The site on this hydrogenase iron-sulfur subunit, a bacterial protein, poses a problem of mixed chemistry. It is largely helical, with leucines, an isoleucine, a methionine and a tyrosine lying among acidic and basic side chains. Covering nonpolar surface is generally favorable, but taking water away from a charged group is costly unless the binder offers it a new partner.

Target sequence: MSEFEPKIILFYCQFCPDKGINSACSADFRMPSNIKRIRIPCAGSVDILHLMHALEAGADGAFVLACMEGDCHNETGNVKAQKRVDYVKKLLEDLGLEPDRVGIYYLNSSQGPGLKNIAKEILDKIKELGPSPLAVSEAA

The binder is a 116-residue nanobody (VHH), which starts as: QLQLVESGGGLVQAGGSMRLSCAASGSSDDGYRGWHRQAPGKQRELVAAILFDHTRYDDSVKGRFTISRDNTKNTVYLQMNSLKVEDTAVYYCARPDLSHGGEFYWGQGTQVTVSS

This is the structural model for those sequences.
Amino acid sequence: MSEFEPKIILFYCQFCPDKGINSACSADFRMPSNIKRIRIPCAGSVDILHLMHALEAGADGAFVLACMEGDCHNETGNVKAQKRVDYVKKLLEDLGLEPDRVGIYYLNSSQGPGLKNIAKEILDKIKELGPSPLAVSEAA
Amino acid sequence: QLQLVESGGGLVQAGGSMRLSCAASGSSDDGYRGWHRQAPGKQRELVAAILFDHTRYDDSVKGRFTISRDNTKNTVYLQMNSLKVEDTAVYYCARPDLSHGGEFYWGQGTQVTVSS
């Protein structure tokens, strides 16, 4: 295919979002192969460097899938993840890049069908934005 | 303790060249470094930024200034060529606060004066 094929990294919490992903698979939904899932202990384990290094490694977008607000196993982890995502958005803007190449989404264990909508939104967003300039070496 | 130390400023004639350095202590790799400048009576403005291998320049300096970095020294450089009188400003190095969003750590600044 001559069309752009997004490369996406999705950091997901091992609690609610992990169970939601499994539930979505049982509901006849398969995570697209474009989205590489990385299981983490908590959304609060994702820091600014994780997101930036995913983009440096060639991802066109890097996203966090966290527990619903108030359901977080580690108290305030999802609030910390939200702030870190917001900060990376600002750094991308400084470089003239689209801030929506990073983002955070929330899913609890019973919201497997919502994962289909999240995956679609992520893919559509990155297809609209196109390949990341960070994935192409300046000196190449 | 994070500290940013700018150096390399001074007086230079128009058309000349100068290289600024920004050394960071206590950091191995944060990926982002920016150079800003503030001319007398003006607001501080972004001049150049680097994230990993990706660079961006303000249009007023594109083609004349080059940002680069040496990760072995935790140092970022701003090579300024073909300097103009309007480049006269205090130049500040900035990096992100890895613990909190929304704020930069700033150096003390280094004066660059371009004479005609």
């Amino acid at each position: 295919m001559s069309e752009f094929e997004p490369k996406i990294i999705l950091f997901y919490c091992q609690f609610c979002p992990d169970k939601g992903i499994n539930s979505a698979c049982s509901a006849d939904f398969r995570m697209p192969s474009n989205i590489k899932r990385i299981r983490i202990p908590c959304a609060g384990s994702v820091d600014i460097l994780h997101l930036m290094h995913a983009l440096e490694a060639g991802a066109d977008g890097a996203f966090v899938l966290a527990c619903m607000e108030g359901d977080c196993h580690n108290e305030t982890g999802n609030v910390k993840a939200q702030k870190r995502v917001d900060y990376v958005k600002k750094l991308l803007e400084d470089l003239g890049l689209e801030p929506d190449r990073v983002g955070i989404y929330y899913l609890n264990s019973s919201q497997g069908p919502g994962l289909k909508n999240i995956a679609k939104e992520i893919l559509d967003k990155i297809k609209e934005l196109g390949p990341s300039p960070l994935a192409v070496s300046e000196a190449a | 303790q994070l500290q940013l130390v700018e150096s390399g400023g001074g007086l230079v004639q128009a058309g000349g060249s100068m290289r600024l350095s920004c050394a960071a202590s206590g950091s191995s790799d944060d990926g982002y470094r920016g150079w800003h400048r503030q001319a007398p009576g003006k607001q501080r403005e972004l001049v150049a930024a680097i994230l990993f291998d990706h660079t961006r320049y303000d249009d007023s300096v594109k083609g004349r200034f080059t940002i680069s970095r040496d990760n072995t020294k935790n140092t970022v450089y701003l090579q300024m060529n073909s300097l103009k009188v309007e480049d006269t400003a205090v130049y500040y190095c900035a990096r992100p606060d890895l613990s909190h969003g929304g704020e930069f750590y700033w150096g003390q600044g280094t004066q660059v004066t371009v004479s005609s």

All structures and binding outcomes here come from computation, not from experiment. Numbering runs sequentially along each chain and follows no antibody scheme. Every mutation is in the binder, and each trial is compared with the parent sequence, meaning the best design up to that point.

## Trial 1: Tyr32Leu and Ala49Val

Relative to the parent sequence, Tyr32Leu in CDR1 and Ala49Val in CDR2 make the nanobody a poorer predicted binder. One mutation gives up an aromatic ring and its hydroxyl, while the other adds a little branched bulk. Neither the starting design nor this variant is placed reliably on the target, so contacts cannot explain the result. Both mutations are dropped.

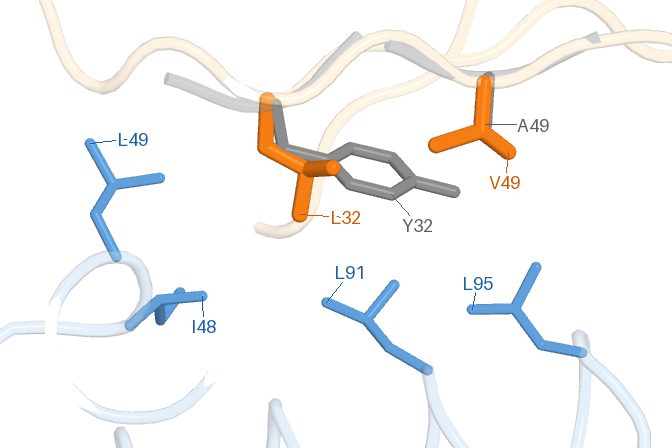
Tyr32Leu and Ala49Val, with the old binder laid onto the new pose, old side chains in gray, new ones in orange, and target Ile48, Leu49, Leu91 and Leu95 in blue. The close-ups each come from a single predicted structure, whose polar contacts are dashed; some don't hold up in repeat predictions, and the text doesn't count them.

## Trial 2: Pro96Ile

If I had to sum up the prediction for Pro96Ile in a word, it'd be worse. Proline restricts the backbone, so replacing it may loosen CDR3. That is only an inference, since neither version has a dependable pose. Pro96 stays.

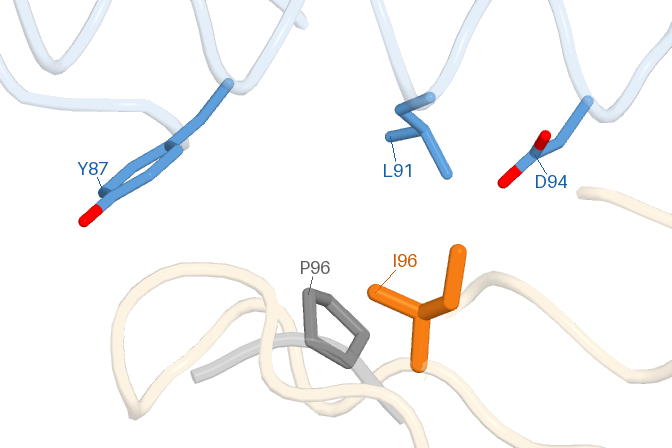
Pro96Ile beside target Tyr87, Leu91 and Asp94.

## Trial 3: Tyr32Asn and Phe52His

Predicted binding verdict for Tyr32Asn with Phe52His: worsened. Aromatic residues in CDR1 and CDR2 both become smaller and more polar, which may leave less surface for nonpolar packing. There is no trustworthy pose to check that against, and the pair is discarded.

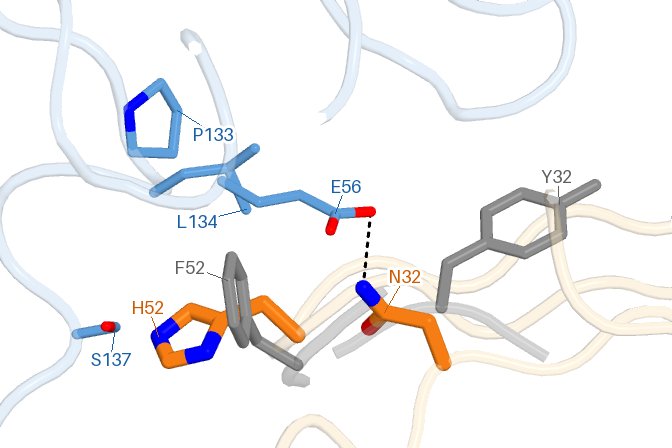
Phe52His and Tyr32Asn, with the old binder laid onto the new pose, shown with target Glu56, Pro133, Leu134 and Ser137.

## Trial 4: Arg56Tyr

Compared with the parent sequence, Arg56Tyr is expected to give a poorer binder. A flexible, positively charged side chain in CDR2 becomes a stiffer, neutral ring. The docking is uncertain before and after, so the cause remains open, and the binder keeps Arg56.

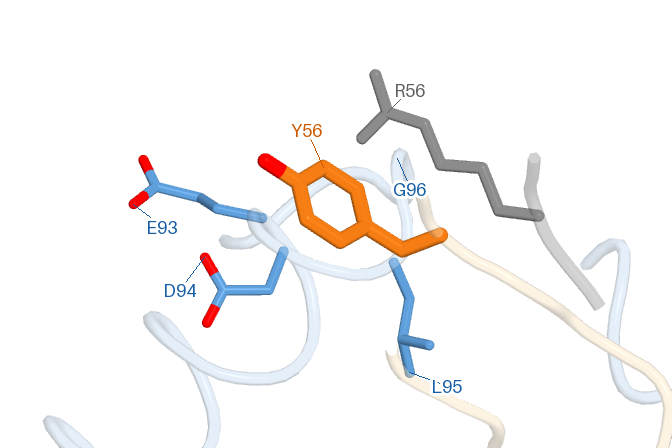
Arg56Tyr beside target Glu93, Asp94, Leu95 and Gly96.

## Trial 5: Leu51Thr and Leu98Tyr

In a word, the computed effect of Leu51Thr with Leu98Tyr is neutral. CDR2 gets a smaller, more polar residue and CDR3 a larger, aromatic one, but the nanobody still finds no definite position. The mutations could each be harmless or could cancel out, and neither is kept.

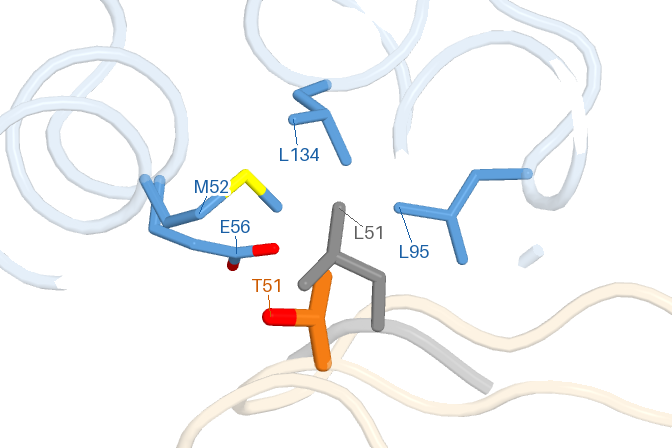
Leu51Thr with target Met52, Glu56, Leu95 and Leu134.

## Trial 6: Ala49Ile

Modelled binding verdict for Ala49Ile: improved. The nanobody now adopts a credible pose, in which Ile49 of CDR2 rests against target Asp94 and Leu95. The longer hydrocarbon side chain plausibly helps by reaching farther toward the leucine at the end of this target helix. This variant becomes the parent sequence.

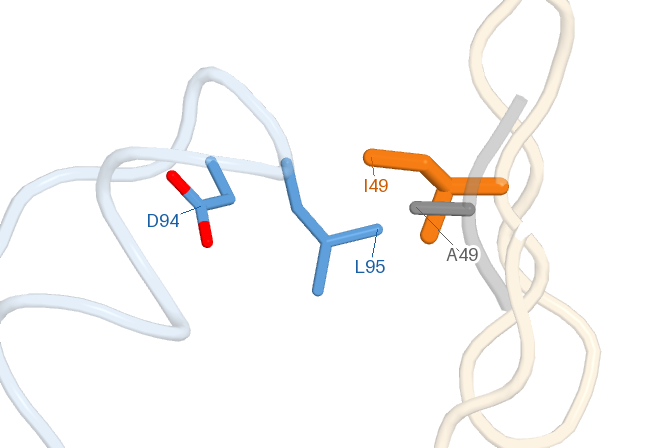
Ala49Ile beside target Asp94 and Leu95.

## Trial 7: Asp30Asn and Gly101Phe

Relative to the new parent sequence, Asp30Asn and Gly101Phe make a far poorer predicted binder. Beforehand, Asp30 in CDR1 has no consistent contact, and Gly101 in CDR3 just grazes target Ile48 and Tyr87. Afterward the pose is no longer reliable. A phenyl ring may be too large for the glycine's place, but the lost charge at binder position 30 could also matter. Neither mutation is carried forward.

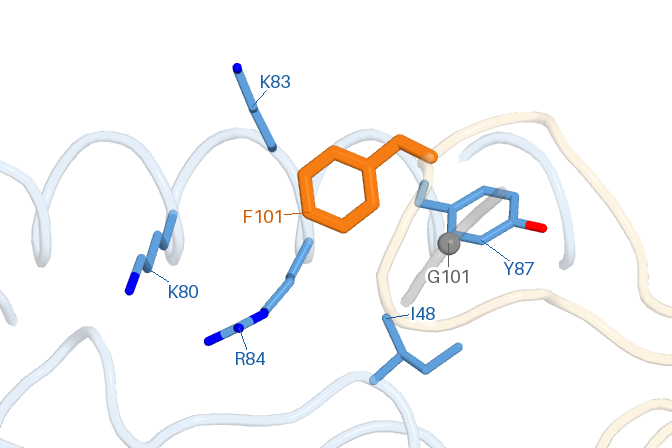
Gly101Phe with target Ile48, Lys80, Lys83, Arg84 and Tyr87.

## Trial 8: Asp30Ser and Phe52Tyr

If I had to sum up Asp30Ser with Phe52Tyr, the prediction would be much worse. In the parent sequence, Phe52 of CDR2 lies against target Met52, Glu56 and Leu134, whereas the variant cannot be placed with confidence. An added hydroxyl may be awkward to bury there. However, this trial also removes binder Asp30, as the previous one does, so an indirect role for that aspartate is possible too. The parent sequence stands.

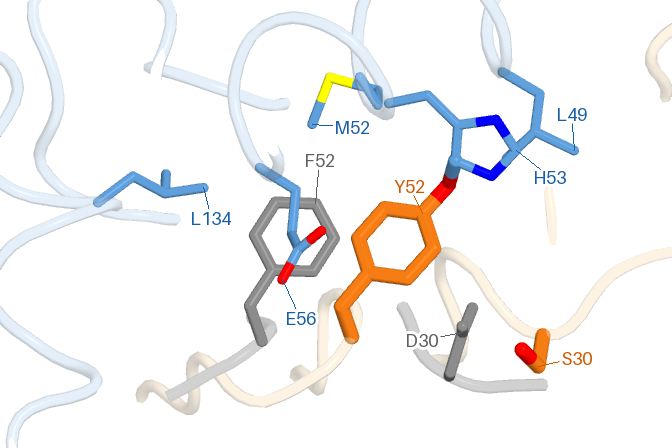
Phe52Tyr and Asp30Ser with target Leu49, Met52, His53, Glu56 and Leu134.

## Trial 9: Gly31Phe and Ile49Ala

Computed binding verdict for Gly31Phe with Ile49Ala: improved. Gly31 in CDR1 makes no lasting contact, but Phe31 settles onto target Leu49 and Met52, good nonpolar partners for a ring. Back at alanine, binder position 49 keeps target Leu95 and lets go of Asp94.

Other contacts shift as well. Target Asp94 gains a hydrogen bond from binder Tyr32 and packing from framework Leu46. Target Tyr87 trades its backbone hydrogen bonds with binder Asp97 and Gly102 for one with Glu103.

This becomes the parent sequence. It differs from the start only by Gly31Phe, so the phenylalanine accounts for the advance over the start. Whether alanine or isoleucine is its better companion is untested.

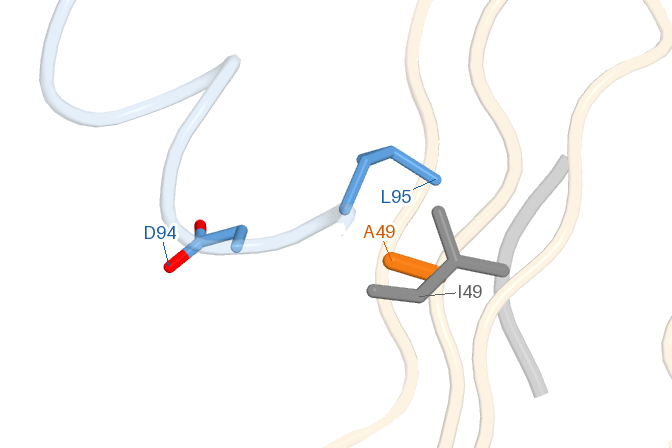
Ile49Ala beside target Asp94 and Leu95.

## Trial 10: Gly101Pro

Against the parent sequence, Gly101Pro makes the nanobody a better predicted binder. Where glycine only brushes target Ile48 and Tyr87, proline sits against both and also reaches Lys83 and Arg84. Binder Phe31 picks up target Leu91 as well.

The compact ring probably suits the hydrocarbon parts of these side chains, and it may steady CDR3. Phenylalanine at this position belongs to a much poorer variant in trial 7, which hints that shape matters more than bulk. Pro101 joins the parent sequence.

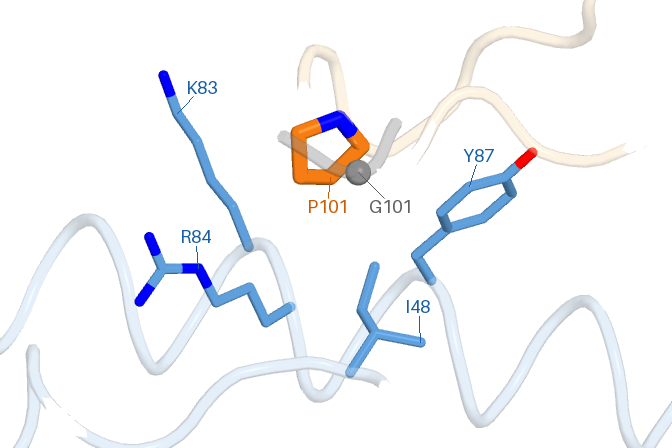
Gly101Pro with target Ile48, Lys83, Arg84 and Tyr87.

## Trial 11: Thr55Leu and Pro96Asn

Summed up briefly, Thr55Leu with Pro96Asn is predicted to be far worse. Thr55 in CDR2 has only a glancing contact with target Leu95, while Pro96 in CDR3 packs against target Tyr87 and Leu91. With both replaced, the pose becomes uncertain. Putting a polar amide in place of a rigid nonpolar ring is a plausible cause, and trial 2 also favors proline, but Thr55Leu may contribute. Both are dropped.

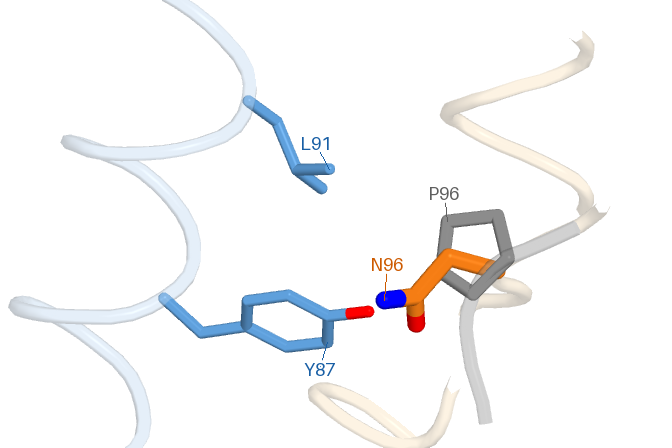
Pro96Asn, with the variant laid onto the earlier design's pose, beside target Tyr87 and Leu91.

## Trial 12: Arg56Ala

Predicted binding verdict for Arg56Ala: steady. Binder Arg56 hydrogen-bonds to the backbone of target Glu93 and Asp94 and lies along Leu95 and Gly96. Alanine retains only the Leu95 contact. The hydrogen bonds apparently bring little net benefit, perhaps because water serves about as well and a long side chain is costly to immobilize. With no clear gain, Arg56 stays.

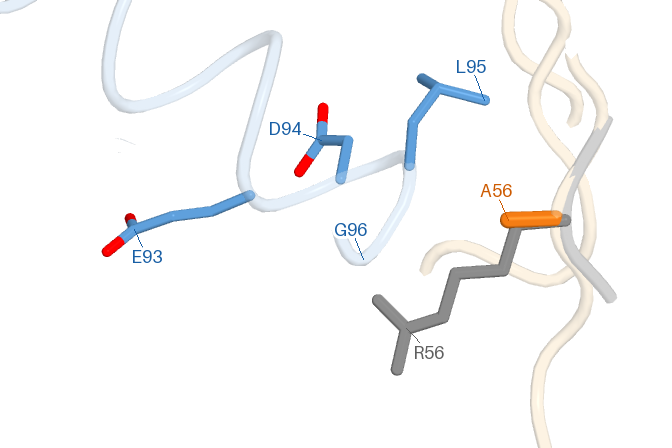
Arg56Ala beside target Glu93, Asp94, Leu95 and Gly96.

## Trial 13: Leu98Ala and Glu103Asp

Relative to the parent sequence, Leu98Ala and Glu103Asp in CDR3 give a poorer binder in the model. Leu98 covers target Ile48 and Leu49, whereas alanine scarcely reaches Ile48, and binder Pro101 loses its own packing on Ile48. The backbone hydrogen bond between binder position 103 and target Tyr87 survives. Lost nonpolar contact therefore looks the likelier explanation, although the mutations are not tested apart. Neither is kept.

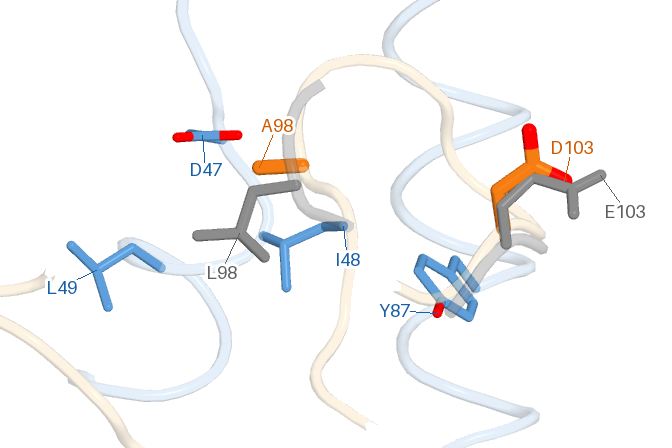
Leu98Ala and Glu103Asp with target Asp47, Ile48, Leu49 and Tyr87.

## Trial 14: Phe104Met

My one word for the predicted effect of Phe104Met would be neutral. Phe104 in CDR3 leans on target Leu91, while methionine makes only light contact with Tyr87 and Leu91. The ring may be dispensable because binder Phe31, Tyr32 and Pro96 also cover that leucine. The parent sequence is unchanged.

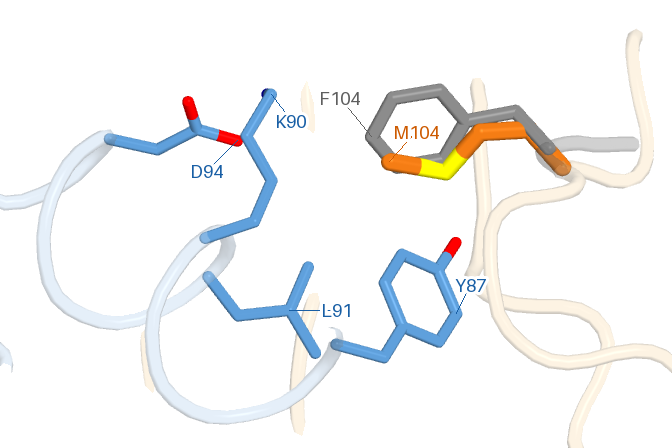
Phe104Met with target Tyr87, Lys90, Leu91 and Asp94.

## Trial 15: Tyr32Phe and Asp97Asn

Modelled binding verdict for Tyr32Phe with Asp97Asn: greatly worsened. Phe32 preserves the CDR1 packing against target Leu91, Asp94 and Leu95, but loses the hydrogen bond to Asp94. In CDR3, position 97 goes from a faint contact with target Tyr87 to a backbone hydrogen bond, and binder Phe104 gains packing on the same tyrosine.

Those gains evidently do not compensate. My inference is that covering a carboxylate without offering it a hydroxyl is expensive, though Asp97Asn also removes a charge and could share the blame. The pair is discarded.

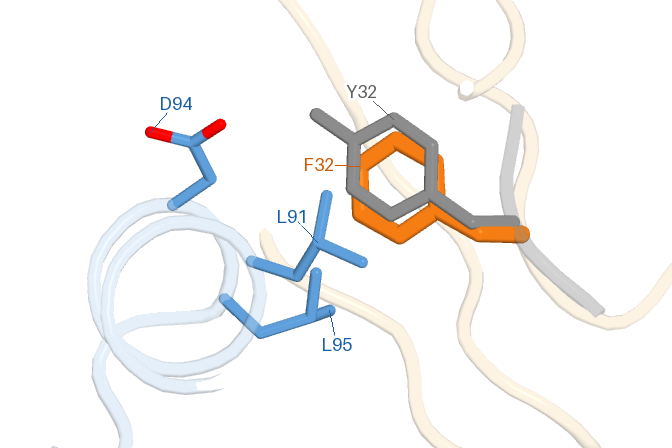
Tyr32Phe beside target Leu91, Asp94 and Leu95.

## Trial 16: Asp97Trp

Next to the parent sequence, Asp97Trp yields a roughly equivalent predicted binder. Both residues merely skim target Tyr87, so this CDR3 side chain probably points away from the interface. Its charge seems unnecessary, which adds to the suspicion of Tyr32Phe in trial 15 without proving it. Asp97 stays.

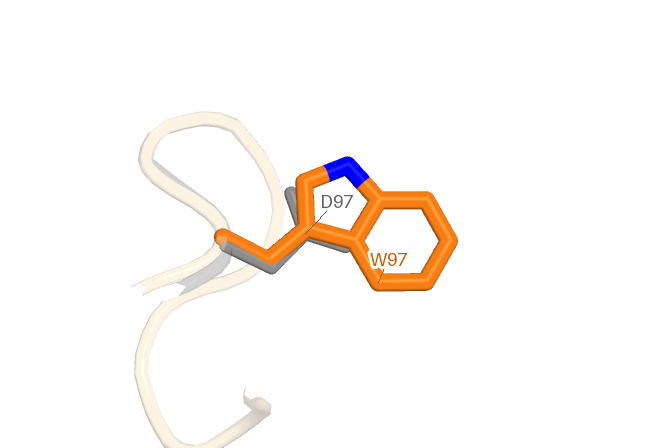
Asp97Trp, with no target residue close enough to be drawn.

## Trial 17: Ile50Trp and Glu103Leu

If I had to give Ile50Trp with Glu103Leu one word, the computed answer would be worse. Position 50 in CDR2 remains at the fringe of target Leu95, and position 103 in CDR3 keeps its backbone hydrogen bond to target Tyr87. What disappears is the packing of binder Ala49 on Leu95. The bulky tryptophan may displace its neighbor, but both variants that replace Glu103 fare worse, so that side chain could matter too. Neither mutation is kept.

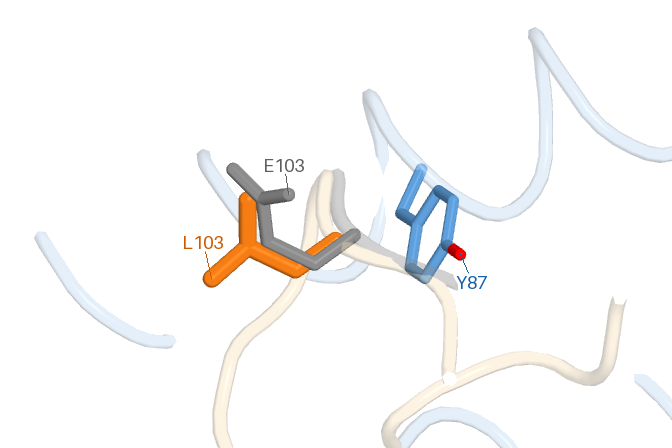
Glu103Leu beside target Tyr87.

## The resulting design

The best design overall is the one from trial 10, which carries Gly31Phe and Gly101Pro, with position 49 back at its starting alanine. It is predicted to bind far better than the start, and its modelled interface is moderately confident.

Final sequence: QLQLVESGGGLVQAGGSMRLSCAASGSSDDFYRGWHRQAPGKQRELVAAILFDHTRYDDSVKGRFTISRDNTKNTVYLQMNSLKVEDTAVYYCARPDLSHPGEFYWGQGTQVTVSS

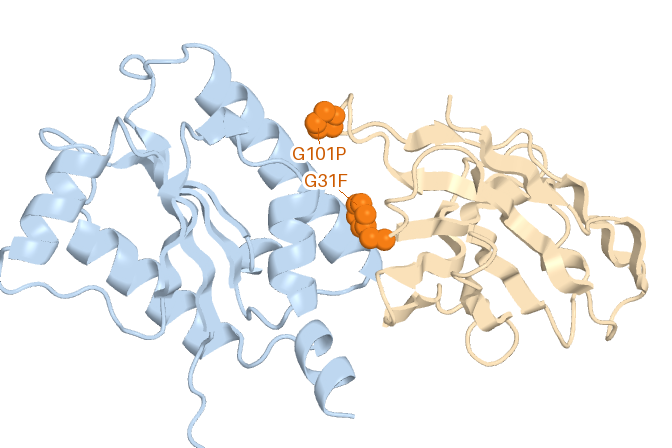
The whole final complex, with the target in pale blue, the binder in pale orange, and the side chains changed by Gly31Phe and Gly101Pro as orange spheres.

## What this target wants from a binder

The predictions favor close nonpolar cover of the target's helices. The best-supported choices are phenylalanine at binder position 31, over target Leu49, Met52 and Leu91, and proline at 101, against target Ile48, Lys83, Arg84 and Tyr87. Proline is also preferred at binder position 96, on target Tyr87 and Leu91. With Phe31 present, alanine at binder position 49 is enough to meet target Leu95.

Paired mutations give less direct support for keeping binder Leu98 on target Ile48 and Leu49, and binder Phe52 on target Met52, Glu56 and Leu134. They also favor tyrosine at binder position 32, where it combines ring packing with a hydrogen bond to target Asp94. Binder positions 56, 97 and 104 are more forgiving, accepting alanine, tryptophan and methionine respectively, although tyrosine at 56 is unfavorable in the starting design.

The changes to avoid, on these predictions, are shrinking the side chains at binder positions 32 and 98, adding polarity at 52 or 96, and putting a large aromatic at 50 or 101. Binder Asp30 and Glu103 are also best left alone until their replacements are tested singly.